# Nanobody variants against a bacterial NIPSNAP domain-containing protein

Target, a bacterial NIPSNAP domain-containing protein: MGKLMSGPIVEIRDYTIEAEWLEAYRQWAEEIAAPWLKANLDVIDFWMDCGIDADVGGSAPNVSPNGQPNVCWIIRWASKEDRDKGFAAFGSSPEWQAIWAQHPNANAYLHMNARFMEAVG

Starting nanobody, numbered sequentially: QWQLVESGGGLVQAGGSLRLSCTASGFTFSDHDMGWYRQTAGNEREWVAFITTDGSTIYADSVKGRFTISRDNAKNTVYLQMNSLKPEDTAVYYCATFPGHFWFLIRGALYWGQGTPVTVSS

Computed backbone of the complex, before any changes:
Amino acid sequence: MGKLMSGPIVEIRDYTIEAEWLEAYRQWAEEIAAPWLKANLDVIDFWMDCGIDADVGGSAPNVSPNGQPNVCWIIRWASKEDRDKGFAAFGSSPEWQAIWAQHPNANAYLHMNARFMEAVG
Amino acid sequence: QWQLVESGGGLVQAGGSLRLSCTASGFTFSDHDMGWYRQTAGNEREWVAFITTDGSTIYADSVKGRFTISRDNAKNTVYLQMNSLKPEDTAVYYCATFPGHFWFLIRGALYWGQGTPVTVSS
Repeated sequence: MGKLMSGPIVEIRDYTIEAEWLEAYRQWAEEIAAPWLKANLDVIDFWMDCGIDADVGGSAPNVSPNGQPNVCWIIRWASKEDRDKGFAAFGSSPEWQAIWAQHPNANAYLHMNARFMEAVG
Repeated sequence: QWQLVESGGGLVQAGGSLRLSCTASGFTFSDHDMGWYRQTAGNEREWVAFITTDGSTIYADSVKGRFTISRDNAKNTVYLQMNSLKPEDTAVYYCATFPGHFWFLIRGALYWGQGTPVTVSS
């Protein structure tokens, strides 16, 4: 166990959805998944790629051959412990299971990333 | 292919203890996060406890301090030690595993065992 993180955090979730499946994913997310997530978790918002090329820079940029993420959503949590409990509880929801059953292709996630961050200041 | 088989349920008086076991086959057990869930008649399944591949545990508030989840990777088995049982703990208990890691729970719980019933009498 590392140092306890007792303060609020955000969880930033980035996915790279395979291009062939992206529009089907968009429809599923827009029509059912994102509204349910926003109603049941403290979601800041849920975003998808809008066709504007990413700017990538820096002295040593780390660029994936799979491209940049094309889905992002961000969740507020009171603590990491609350996040872990919230995810465990959410995973058992029959409503979520029914939404997931309509997912267009579970194998379309080329990359998934979750970052945990706290506010500066 | 993938199988999860729960055992150890039964009838017990309030204040008593039970140990549930769940034996897995068909996948590399040591690579999977595992969980226990329970369901009462007419209600949705609720999460009880979770254990990661590296042994970290988390518990639902209703069972924290009374239940302990553990795993034995050599036996492909996850356990739930249930102490100080209450009538509210009466349920069918299910072992669950996820494709990939729990922390990237995108796919939900794909595999459940058949469940083992637990009845706690007052």

All structures and outcomes were computed predictions, with nothing measured in the lab.

## Step 1: glycine 108 to lysine

Gly108, in the binder's CDR3 loop, only grazed target Gln97. Given lysine there, the variant was expected to fall short of the starting design in binding. It could not be placed reliably on the target, so no contacts explained the loss. The start remained the working design.

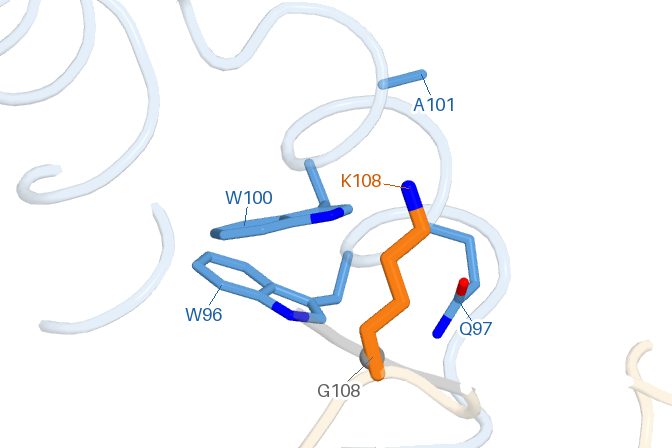
Glycine 108 (gray) to lysine (orange), overlaid on the earlier pose, with target Trp96, Gln97, Trp100 and Ala101 in blue. Dashes in these pictures mark polar contacts in a single prediction; the text follows the consensus of the predictions, so the two can differ.

## Step 2: glycine 108 to aspartate

The same glycine, at the edge of target Gln97, became aspartate. With this mutation, the target was predicted to be held more weakly, and glycine stayed. Again no dependable pose emerged. Since both charges had failed, the sign of the charge was probably not the issue.

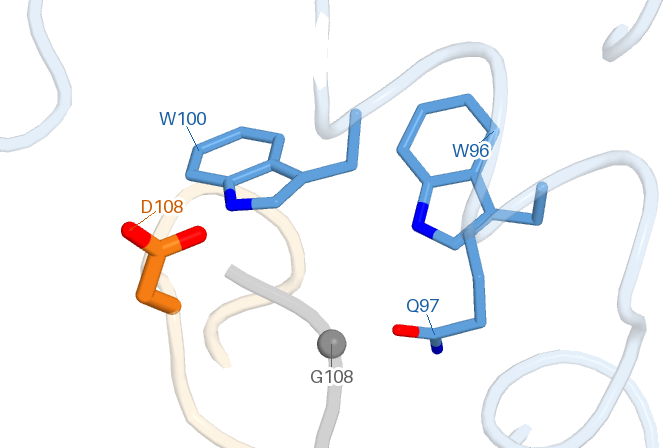
Glycine 108 to aspartate, overlaid on the earlier pose beside target Trp96, Gln97 and Trp100.

## Step 3: leucine 105 to asparagine

Leu105 in CDR3 rested against target Gly91. As a result of its mutation to asparagine, predicted affinity increased, and Asn105 entered the working design.

Asn105 had no consistent partner, but binder Tyr37 gained a hydrogen bond to the backbone of target Ala88, while binder Phe98 and Ile106 met target Gly91 and Phe90, respectively. The benefit may have come from letting the surrounding residues settle differently.

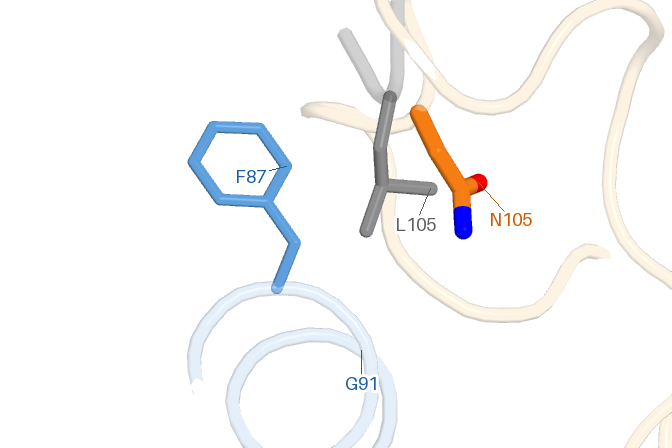
Leucine 105 to asparagine, with target Phe87 and Gly91.

## Step 4: glycine 108 to asparagine

Binder Gly108 now brushed target Gly91. Given asparagine in its place, the variant was expected to bind far less well than the working design and was dropped. Its placement was uncertain, leaving the cause open, though the position seemed to disfavor even an uncharged polar group.

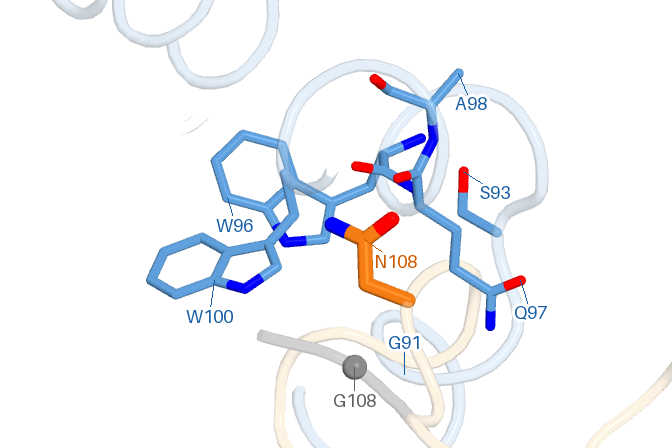
Glycine 108 to asparagine, overlaid on the earlier pose near target Gly91, Trp96, Gln97 and Trp100.

## Step 5: phenylalanine 104 to valine

Phe104 in CDR3 lay against Met112 and Asn113 of the target. With valine substituted, the model predicted a tighter hold, and the mutation was kept.

Val104 still touched Met112 and added a backbone hydrogen bond to Arg13, on a target strand. Binder Asn105 also reached Met112. The smaller side chain plausibly let the main chain approach Arg13.

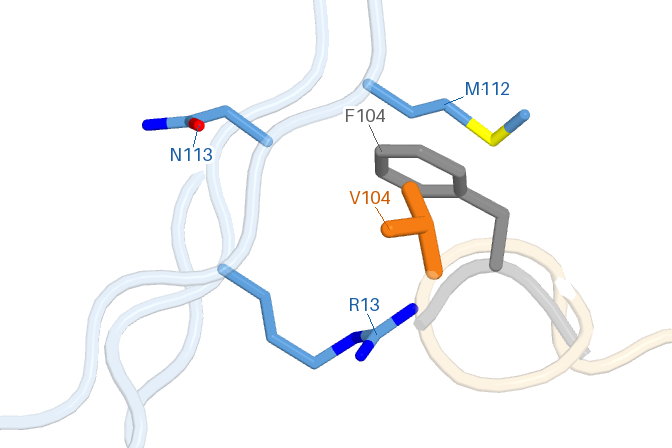
Phenylalanine 104 to valine, with target Arg13, Met112 and Asn113.

## Step 6: tryptophan 103 to leucine

Trp103 in CDR3 covered the target's helical Arg83, Asp84 and Phe87, and made backbone hydrogen bonds to Arg13 and Arg83. On mutation to leucine, computed affinity rose, and Leu103 was carried forward.

Leucine retained the Arg83 bond and the Phe87 contact, while binder Val104 and Asn105 left target Met112. These sparser contacts did not explain the gain, although a smaller hydrophobic residue may have been easier to accommodate.

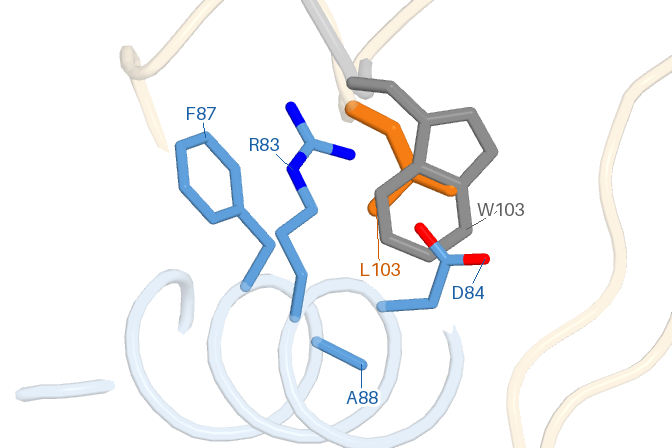
Tryptophan 103 to leucine, with target Arg83, Asp84, Phe87 and Ala88.

## Step 7: arginine 107 to glycine

Arg107 in CDR3 leaned on target Trp100. Given glycine instead, the variant was expected to trail the working design in binding, so arginine remained. Gly107 only skimmed target Trp96 and Trp100. Arginine's long side chain can lie along an aromatic ring, and removing it probably cost that packing and loosened the loop.

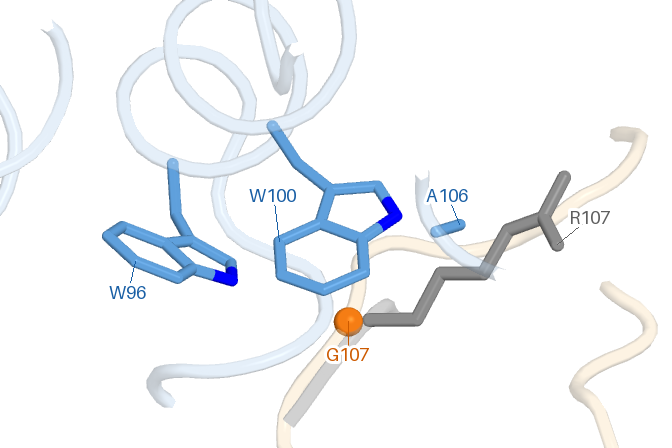
Arginine 107 to glycine, with target Trp96, Trp100 and Ala106.

## Step 8: phenylalanine 102 to tyrosine and valine 104 to aspartate

In CDR3, Phe102 contacted target Phe87 and Gly91, and Val104 made its backbone bond to target Arg13. With tyrosine and aspartate in their respective places, the target was predicted to be held much more weakly, and neither was kept.

No trustworthy pose was obtained. Burying a hydroxyl or a charge near hydrophobic residues could have been costly, but the two effects could not be separated.

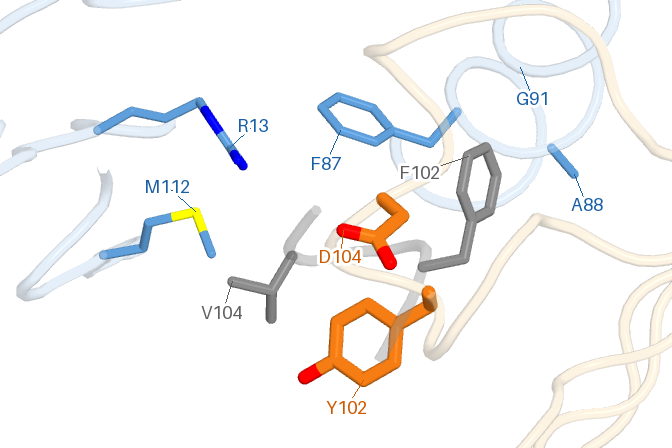
Phenylalanine 102 to tyrosine and valine 104 to aspartate, overlaid on the earlier pose with target Arg13, Phe87, Gly91 and Met112.

## Step 9: phenylalanine 102 to methionine

Binder Phe102, against target Phe87 and Gly91, was next mutated alone, to methionine. As a result, modelled affinity fell sharply, and phenylalanine stayed. Met102 touched target Ala88 instead, and binder Ile106 picked up target Leu37. A flexible chain apparently could not replace the flat ring beside Phe87.

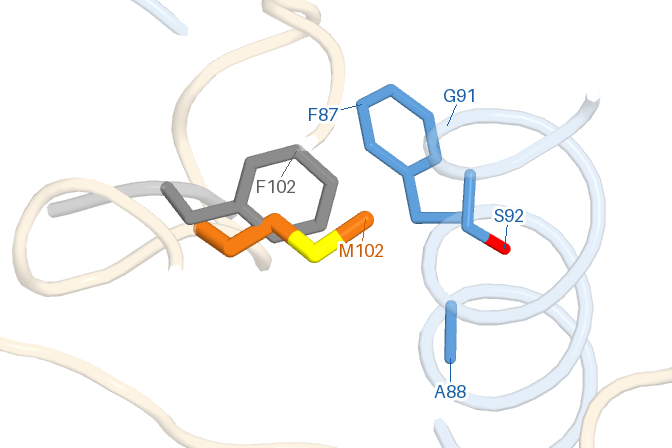
Phenylalanine 102 to methionine, with target Phe87, Ala88, Gly91 and Ser92.

## Step 10: isoleucine 58 to histidine

Ile58 in CDR2 sat against target Asp84 and Lys85. Given histidine, the variant was expected to fall far short of the working design in binding and was set aside.

His58 hydrogen-bonded to Asp84 but lost Lys85. Binder Phe50 also parted from target Ala88, and binder Ile106 from target Trp73. The new polar bond seemingly did not repay the lost packing.

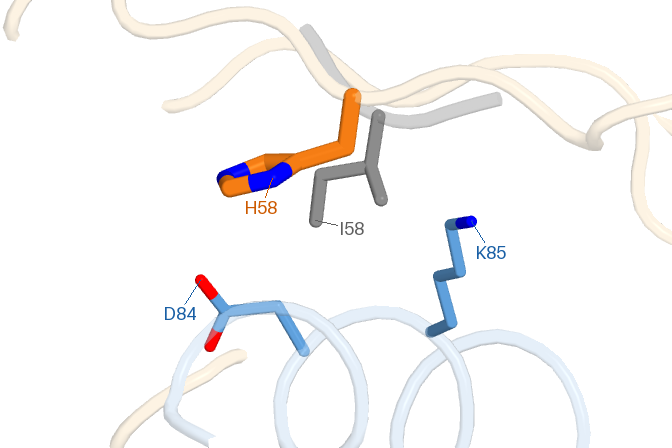
Isoleucine 58 to histidine, with target Asp84 and Lys85.

## Step 11: glycine 108 to proline

Binder Gly108 still made only glancing contact with target Gly91. With proline there, the target was predicted to be held more tightly, and Pro108 joined the working design.

Its ring nestled against target Trp96, Gln97 and Trp100. Binder Val104 and Asn105 regained target Met112, while contacts around target Ala88 and Ala89 were reshuffled. Proline likely both stiffened the loop and offered the tryptophans a nonpolar surface, as the polar replacements had not.

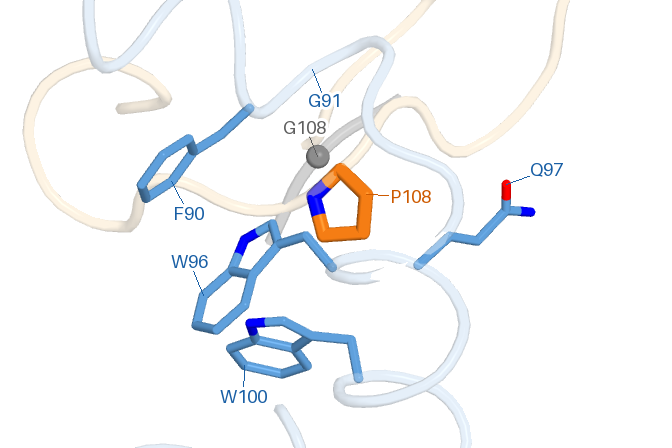
Glycine 108 to proline, with target Gly91, Trp96, Gln97 and Trp100.

## Step 12: isoleucine 106 to leucine and alanine 109 to valine

In CDR3, Ile106 touched target Trp73, Phe87 and Trp96, with a backbone hydrogen bond to Trp96. Binder Ala109 bonded to target Gly91, main chain to main chain. As a result of mutating them to leucine and valine, predicted affinity increased, and both were retained.

Both bonds survived. Leu106 lay against target Arg13, Trp73 and Phe87, and Val109 reached target Gln97. Binder Trp47, Phe50 and Ile58 recovered contacts with the target helix, though binder Tyr37 and Phe102 lost some packing. A closer overall fit was plausible, but neither mutation could be credited alone.

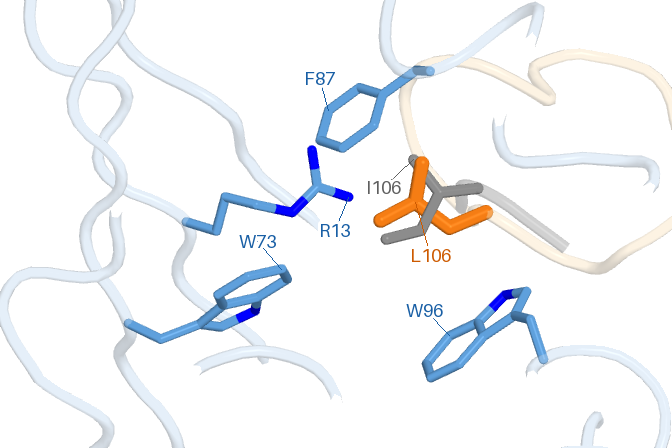
Isoleucine 106 to leucine, with target Arg13, Trp73, Phe87 and Trp96.

## Step 13: asparagine 105 to leucine

Binder Asn105 now touched target Met112. Given a return to leucine, the variant was expected to bind far more poorly than the working design, so asparagine stayed.

Leu105 also touched Met112. Despite some gains elsewhere, binder Trp47, Phe50 and Val109 lost target Ala89, Ala88 and Gln97, respectively. As in step 3, this position appeared to act through the seating of other residues.

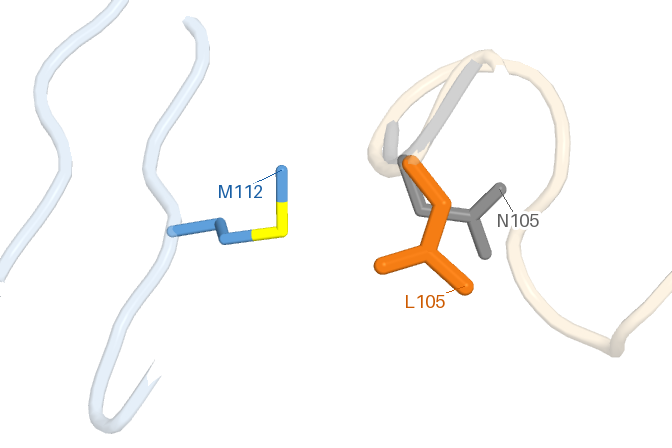
Asparagine 105 to leucine, with target Met112.

## Step 14: proline 108 to threonine

Binder Pro108 fitted against target Trp96, Gln97 and Trp100. With threonine instead, the computed hold was much weaker, and proline was retained.

Thr108 hydrogen-bonded to the backbone of target Gly91 but gave up Trp96. Binder residues 102 to 104 lost contacts with target Phe87, Arg13 and Met112, suggesting that proline had organized much of the loop.

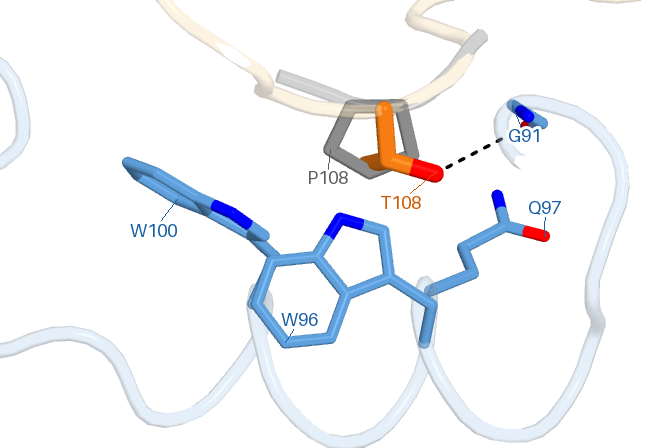
Proline 108 to threonine, with target Gly91, Trp96, Gln97 and Trp100.

## Step 15: phenylalanine 50 to tryptophan

Phe50 in CDR2 rested on target Ala88. On mutation to tryptophan, predicted affinity decreased, and the working design was unchanged. Trp50 still met Ala88, and binder Leu103 gained target Phe87, so the contacts offered no clear explanation.

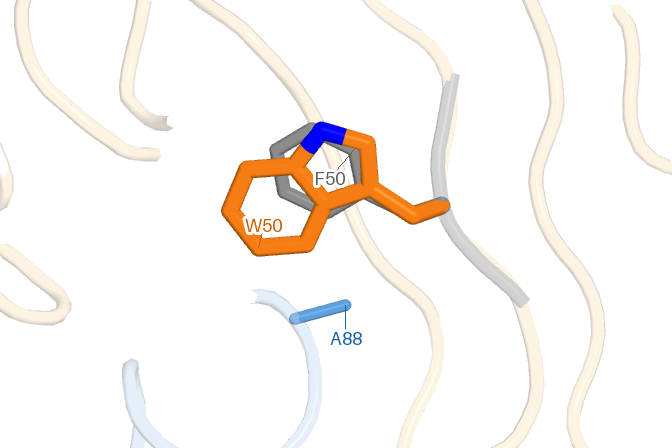
Phenylalanine 50 to tryptophan, with target Ala88.

## The final design and what the predictions favored

The best design came from step 12 and was predicted to bind far better than the start, with a confidently modelled interface. It carried Leu103, Val104, Asn105, Leu106, Pro108 and Val109.

Final sequence: QWQLVESGGGLVQAGGSLRLSCTASGFTFSDHDMGWYRQTAGNEREWVAFITTDGSTIYADSVKGRFTISRDNAKNTVYLQMNSLKPEDTAVYYCATFPGHFLVNLRPVLYWGQGTPVTVSS

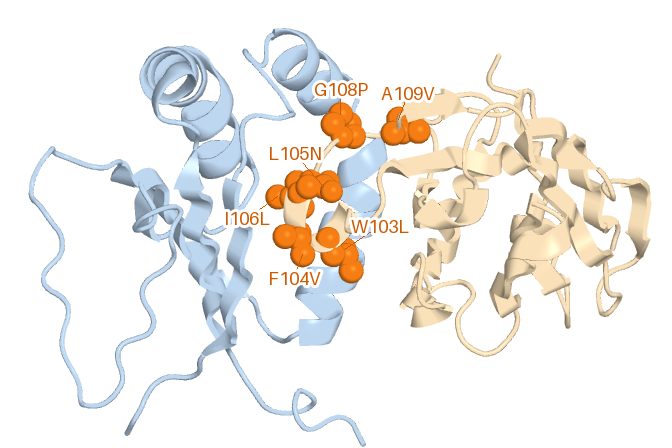
The final complex, with the target pale blue, the binder pale orange and side chains differing from the start as orange spheres.

The predictions favored a firmly shaped CDR3 with backbone hydrogen bonds to target Arg13, Arg83, Gly91 and Trp96. They preferred phenylalanine at binder position 102 against target Phe87, modest aliphatic residues at 103 and 104, and asparagine over leucine at 105. Long-chained Arg107 and rigid Pro108 suited the surface around target Trp100, while binder Leu106 and Val109 were favored as a pair.

Outside CDR3, binder Trp47, Phe50 and Ile58 supplied nonpolar packing along the target helix from Asp84 to Ala89. Binder Asp61 and Lys64, never varied, formed salt bridges with target Lys85 and Glu81. The substitutions to avoid, by these predictions, were polar or charged residues at binder position 108, glycine at 107, methionine at 102, histidine at 58, tryptophan at 50, and tyrosine at 102 combined with aspartate at 104.